# Pairing a minibinder with the strands of an ABC transporter protein

How do you satisfy a surface that is greasy and polar at once? This site offered beta strands whose backbones needed hydrogen bonds, hydrophobic side chains that needed cover, and scattered charges around the edges. It belonged to an ABC transporter ATP-binding protein from Paenibacillus, possibly just one domain of it, and its partner was a 66-residue minibinder.

Here is the target: MGALLTCSNLGKRYGSTEAVRNLELHLEENTIYGLLGPNGAGKTTLLNMMTGGAFPDYGSIQISGATLKRGETPRGICYVREKNLFFGGAKVIEVLRLASAFHENWNWYYAQSLLKTFKLNPDQKIRQLSRGMESLVGNIIGLASRAPITVF

And here is the starting binder: MKRLIILPLDASPEEIKELKKYENVEPIKLSEDNSGFHLFKIKPSKKPLPGIGEIFPAKIEAFYKQ

Co-folded model of the target and the binder:
Amino acid sequence: MGALLTCSNLGKRYGSTEAVRNLELHLEENTIYGLLGPNGAGKTTLLNMMTGGAFPDYGSIQISGATLKRGETPRGICYVREKNLFFGGAKVIEVLRLASAFHENWNWYYAQSLLKTFKLNPDQKIRQLSRGMESLVGNIIGLASRAPITVF
Amino acid sequence: MKRLIILPLDASPEEIKELKKYENVEPIKLSEDNSGFHLFKIKPSKKPLPGIGEIFPAKIEAFYKQ
Repeated sequence: MGALLTCSNLGKRYGSTEAVRNLELHLEENTIYGLLGPNGAGKTTLLNMMTGGAFPDYGSIQISGATLKRGETPRGICYVREKNLFFGGAKVIEVLRLASAFHENWNWYYAQSLLKTFKLNPDQKIRQLSRGMESLVGNIIGLASRAPITVF
Repeated sequence: MKRLIILPLDASPEEIKELKKYENVEPIKLSEDNSGFHLFKIKPSKKPLPGIGEIFPAKIEAFYKQ
């Protein structure tokens, strides 16, 4: 059983603060991981390095066996933000349709199944959703993307 | 399946200590130099976890059903 994410001796410094230091990390398939800590901890720095927002000062990151290179857009990660970038006038189905264009492995059967499971009305506008229901739209995007690594 | 999920969550030291009491939460040791955040493996469960929100069980269930 191979690791989908491997961090080897990973480090990143911002001025006098070493946000991530000598991190060894091996995350395996078919697993949910919680990454917990106070805001401003190394969580954000690690996530930025995984998604191409920052590059490590030392060490390496492998995603699905491929080492992340400077200037390269990481493949195999879907980062679902708590707040969707789409404005509240968009319908749920329109948000999903746009998201599908960014993910080559998108599965519409799975997306439609999740809409039913979560009891989401695809014709409802984002602004009409509760905060919890809006979060479920993000969950559908992450799951239906079929990316090897999904960050929620 | 060849997928994993990462749930980044803000949590106080007290909330993290409370999470360690749950049978479906397995802490993963990190190097001591990275004590600013914690990593947990989260197993299937119908019970909500404190400080993570009421939607969490549905998200876990949907993932493990795939």

All the structures and binding effects I describe came from prediction, and none from the laboratory. A script chose the changes, and each mutant was compared with its parent, the best design up to that point.

## The central strand and its neighbours

The binder's first strand ran between two target strands, pairing with Thr31 to Gly37 on one side and Pro148 to Phe152 on the other.

We began with I6T+F37H+F40Y+I60V, and the predicted verdict on binding was much worse. In the parent, binder Ile6 had packed against the target's Leu27, Leu35, Met50 and Val151, while binder Phe37 reached from a loop to target Leu23, Leu35 and Leu46. Making both more polar plausibly cost hydrophobic packing, but the mutant could not be placed reliably, and no single change could be blamed.

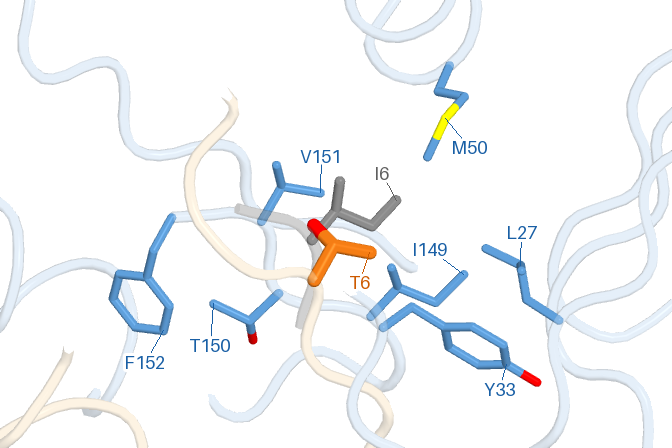
I6T near target Leu27, Met50 and Val151, with the old side chain in gray, the new one in orange and target residues in blue. Here and below, any dashes link polar atoms that lie close in one sampled model; the text counts only contacts that most of the models share.

With A11I, the binder was expected to bind just as strongly. Like alanine, isoleucine in this loop touched target Leu36 and made a backbone hydrogen bond to Gly37. There seemed to be room for the extra bulk, but no reward for it.

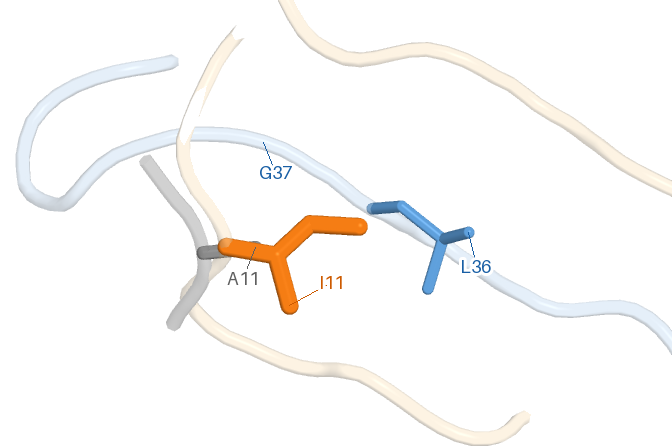
A11I beside target Leu36 and Gly37.

Set against the parent, D10I+D33N+L39N+K41E was predicted to bind far more weakly. Binder Asp10 had formed a salt bridge with target Lys43, which isoleucine cannot do. On the binder's third strand, Leu39 and Lys41 had rested on target Tyr33 and Thr31. Without a trustworthy model of the complex, I could not tell which change mattered.

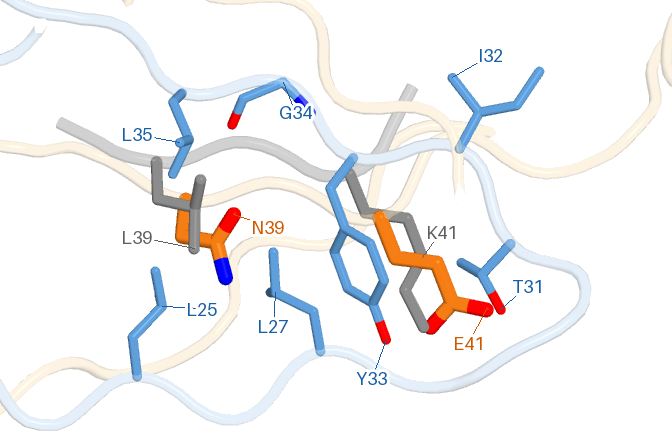
L39N and K41E by target Thr31, Tyr33 and Leu35.

The L9F+L19F+L39E+Q66V form was modelled to grip about as tightly as the parent. Both new phenylalanines packed on target Leu36, and binder Glu39 lay against target Leu27, Tyr33 and Leu35, presumably using its methylene groups. Meanwhile, the binder's terminal residue left target Tyr110. Gains and losses may have cancelled.

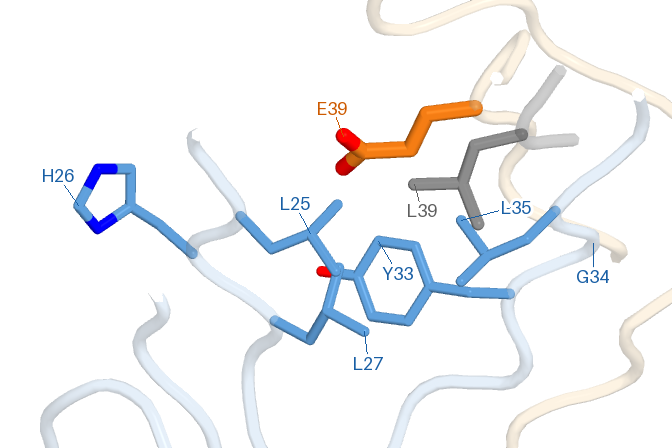
L39E among target Leu27, Tyr33 and Leu35.

For L4Q+I16Y+S31T+K41Y, the computed verdict was a large loss of binding. The binder's Leu4 had nestled among the target's own Leu4, Leu27 and Ile149, an awkward home for a polar amide. That made glutamine my suspect, although binder positions 16 and 41 had also touched the target, and no dependable binding geometry emerged.

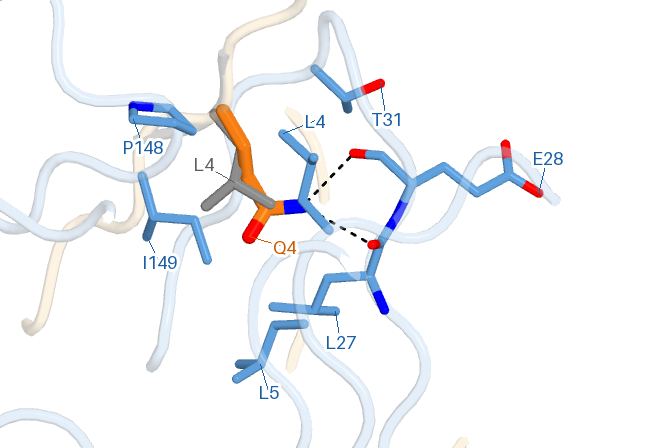
L4Q near target Leu4, Leu27 and Ile149.

Given I6E+F40Y+K41R+Q66M, the binder was expected to bind much less strongly. Binder Glu6 lost both the isoleucine's hydrophobic packing and its backbone bonds to target Thr150 and Phe152. Binder Tyr40 kept the old contacts, and Arg41 even gained a salt bridge to target Glu28. The likeliest trouble was a charge in the greasy middle of the sheet.

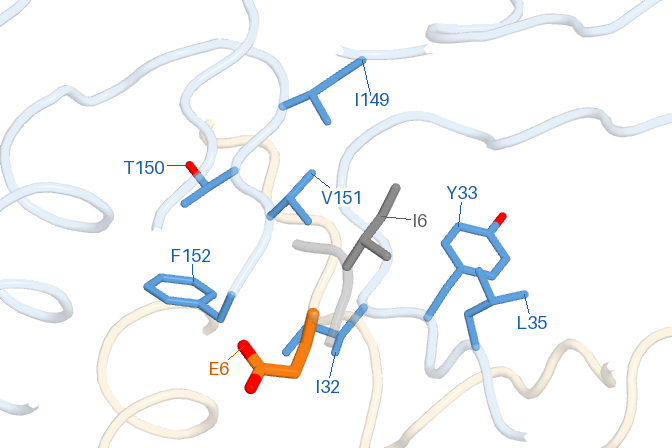
I6E beside target Leu35, Val151 and Phe152.

## The loops and helices around the sheet

Compared with the parent, I16V+L30K was indistinguishable in predicted binding. Shortening binder Ile16, in the first helix, loosened its contact with target Leu36. Binder position 30 only grazed the target's Leu23 to Leu25 as either leucine or lysine, which probably explained why it accepted a charge.

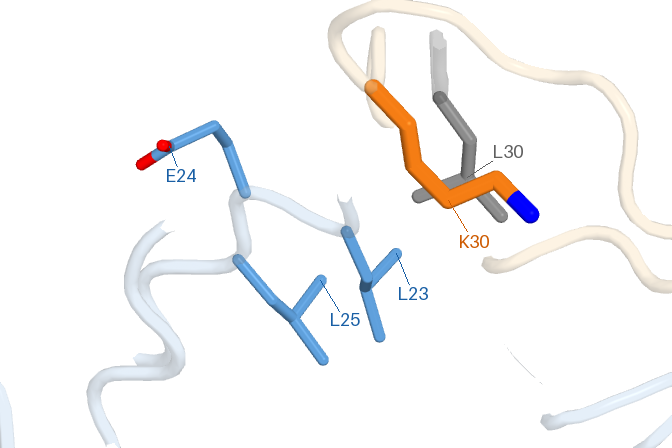
L30K next to target Leu23, Glu24 and Leu25.

In the model, the S31E+F63L form held on just as tightly. Leucine at binder position 63, in the second helix, gave up the ring's contacts with target Asn30 and Thr31 but kept Ile32 and Leu143. Apparently the hydrophobic part of that patch could be covered without an aromatic ring. Binder position 31 stayed on the fringe.

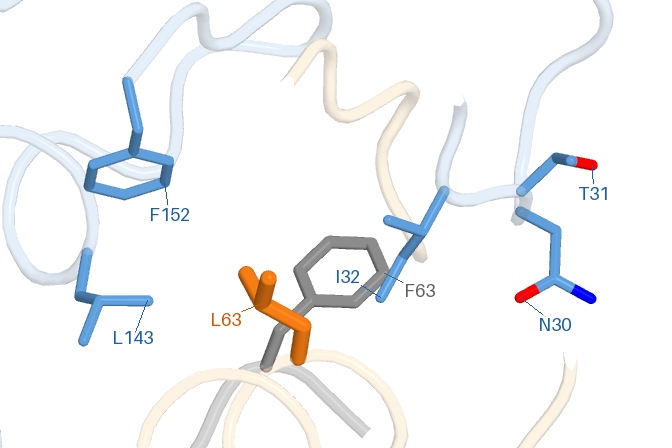
F63L near target Asn30, Thr31, Ile32 and Leu143.

D33E+L39I left the predicted verdict steady. The longer acid at binder position 33 still lay against target Arg21, and binder Ile39 added target Leu25 and Leu35 to its contact with Tyr33. More neighbours did not bring a better outcome, so the starting design remained the parent.

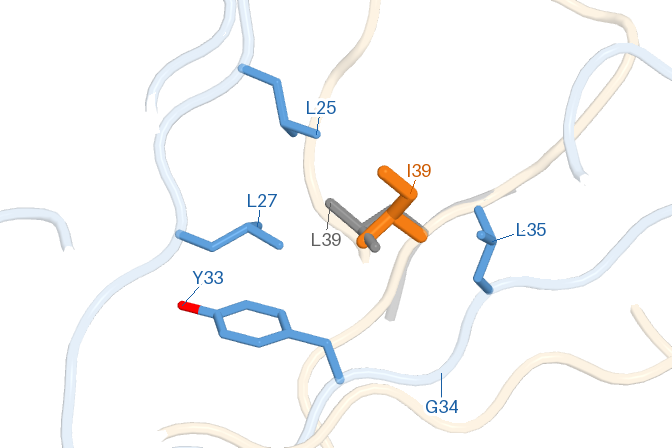
L39I among target Leu25, Tyr33 and Leu35.

With K59L, the binder was predicted to bind more strongly. Lysine, in the binder's second helix, had packed only on target Asn139. Leucine kept that contact and also reached Leu143 and Phe152. I inferred that a compact, uncharged side chain suited this hydrophobic patch better than a flexible, charged one. Here the credit belonged to one change, and this mutant became the parent.

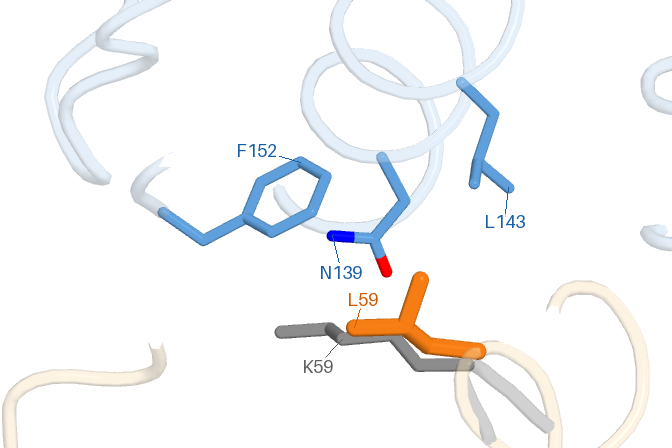
K59L beside target Asn139, Leu143 and Phe152.

Against that new parent, L19Y+F40V+I42V+F63Y was inferior in computed binding. Binder Tyr63 kept target Ile32 but lost Asn30 and Thr31, while the two valines preserved their strand pairing and Tyr19 gained target Leu36. Since leucine at position 63 had shed the same contacts without apparent cost, the contacts did not really explain the decline.

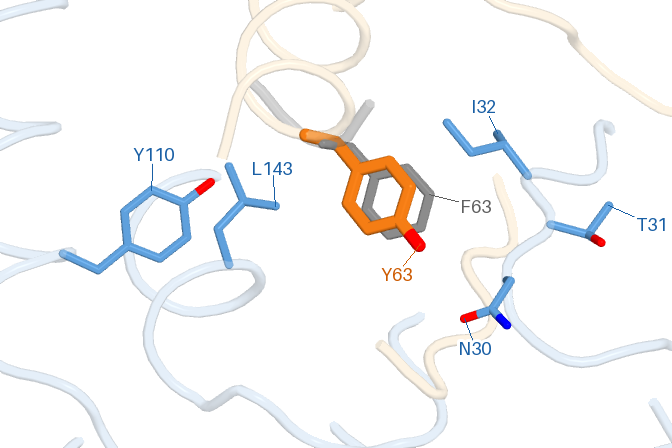
F63Y near target Asn30, Thr31 and Ile32.

## The edges of the paired strands

The R3L+I6V+A11V+Y64W form was predicted to grip less tightly. Binder Arg3 had hydrogen-bonded to the target backbone at Gly142, Leu143 and Ala147, and leucine made none of those bonds. Both valines made only glancing contact, and binder Trp64 lost the tyrosine's bond to the backbone of target Ile32. Even the binder's unchanged Leu4 lost its backbone pairing, suggesting that the first strand had loosened.

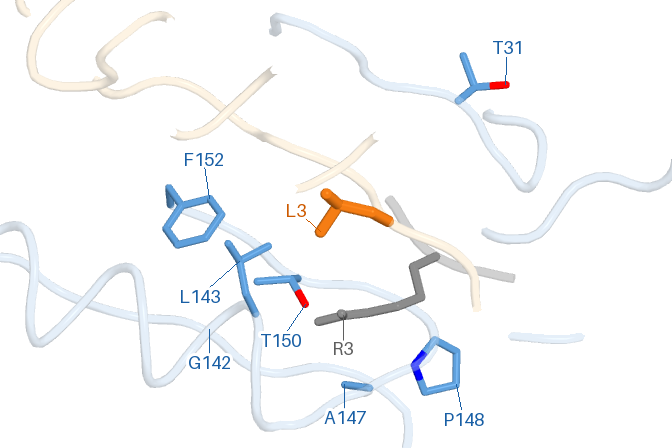
R3L near target Gly142, Leu143, Ala147 and Thr150.

For S31G, the computed binding verdict was no change. Serine in this binder loop had merely brushed target Asn22, and glycine stayed similarly aloof. The side chain seemed to contribute little.

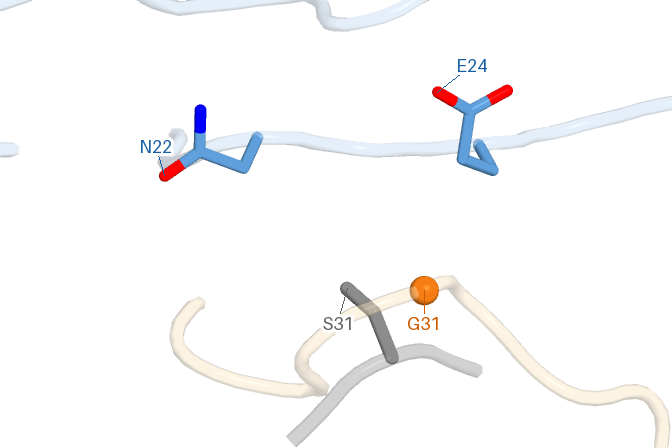
S31G beside target Asn22 and Glu24.

Carrying L9V+A11L+N34Q+F40I, the binder was expected to bind more strongly. Binder positions 9, 11 and 40 all kept their backbone bonds and their packing on target Leu36. Binder Ile40 added contact with target Gly34, while Gln34 eased away from target Arg21. The new aliphatic set may have fitted better around Leu36, but the contacts shifted too little to say. All four changes were carried forward.

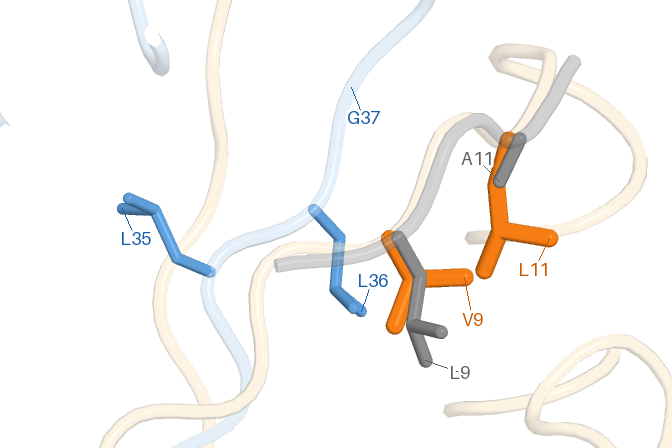
L9V and A11L along target Leu35, Leu36 and Gly37.

When S31G+A58K was set against this parent, predicted binding came out level. Lysine at binder position 58, in the second helix, packed on target Phe118 and Leu136, which alanine had hardly reached. Perhaps the cost of bringing a charge near those residues offset the packing. Glycine again stayed peripheral.

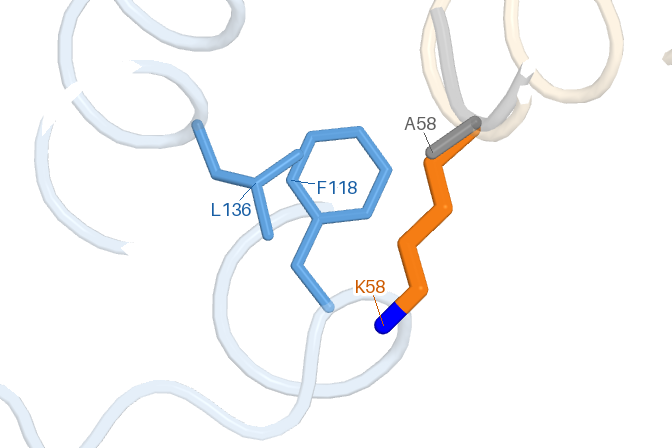
A58K near target Phe118 and Leu136.

## Around the target's Lys43 and Arg146

The R3K+D10L+F37H+A58L form had a far weaker predicted grip. Binder Lys3 retained only part of the arginine's hydrogen bonding, and Leu10 gave up the salt bridge to target Lys43. Binder His37 lost the phenylalanine's packing on target Leu23, Leu35 and Leu46. Binder Leu58 did reach target Phe118 and Leu136, but that evidently could not compensate. This was another poor result involving F37H, although that change never appeared alone.

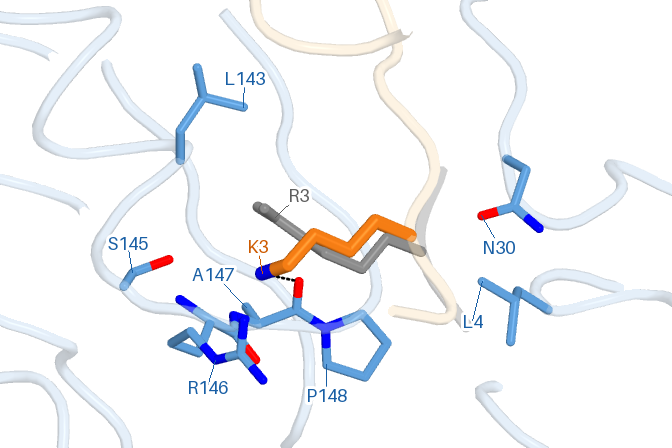
R3K near target Asn30, Leu143, Arg146 and Ala147.

For P8D+I55P, the predicted verdict was improved binding. Binder Asp8 took over from Asp10 as the salt-bridge partner of target Lys43. It also made a backbone bond to target Phe152, plausibly because aspartate has the amide hydrogen that proline lacks. In the loop before the binder's second helix, Pro55 traded target Gly132 and Leu136 for packing and a backbone bond at Asn139. Either change could have helped, and both were kept.

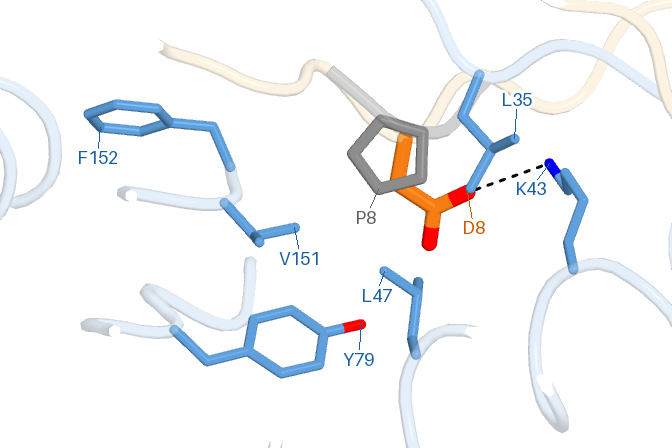
P8D beside target Lys43, Leu47 and Phe152.

With R3Q, the binder was expected to bind just as strongly. Glutamine kept the bonds to the backbone of target Asn30 and Gly142 but lost those to Leu143, Ala147 and Thr150. It also hydrogen-bonded to target Arg146, where the binder's arginine had brought two positive charges together. Relief of that repulsion may have balanced the lost bonds, and the parent stayed.

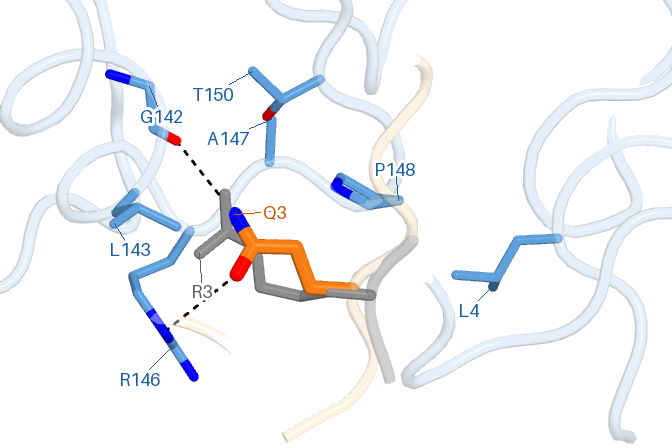
R3Q near target Gly142, Leu143 and Arg146.

## The whole interface

The best design carried P8D+L9V+A11L+N34Q+F40I+I55P+K59L. It was predicted to bind far better than the starting design, and its interface was modelled with confidence.

Here is its sequence: MKRLIILDVDLSPEEIKELKKYENVEPIKLSEDQSGFHLIKIKPSKKPLPGIGEPFPALIEAFYKQ

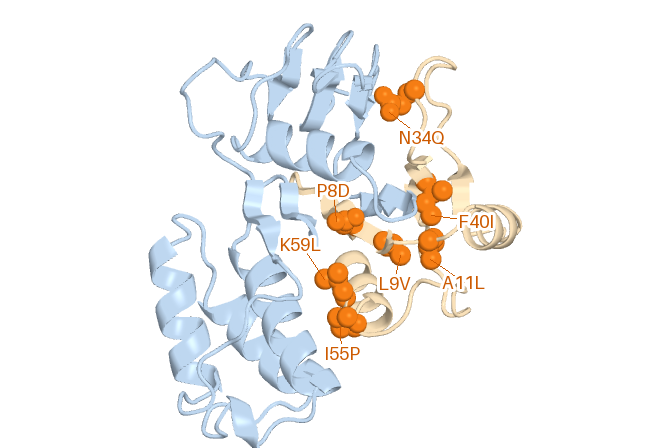
The final complex, with the target in pale blue, the binder in pale orange and the side chains that differ from the start as orange spheres.

So what did this target want? The predictions favored a binder strand paired along both edges, with hydrophobic side chains at binder positions 4 to 7. Every mutant that altered binder Leu4, Ile6 or the loop residue Phe37 fared worse, always alongside other changes. The cautious reading was to keep all three and avoid polar or smaller replacements.

Around that core, the predictions favored leucine at binder position 59, against target Leu143 and Phe152, which was the only gain traced to a single change. They also favored aliphatic residues at binder positions 9, 11 and 40 around target Leu36, and the combination of binder Asp8, facing target Lys43, with Pro55 by target Asn139.

Binder position 3 accepted arginine or glutamine, both able to hydrogen-bond to the target's backbone, and position 63 accepted phenylalanine or leucine. Binder positions 30 and 31 were forgiving, and extra contacts at 39 or 58 brought no evident benefit. Overall, the predictions favored intact strand pairing, hydrocarbon over the greasy patches, and charges kept near an opposite charge or out at the rim.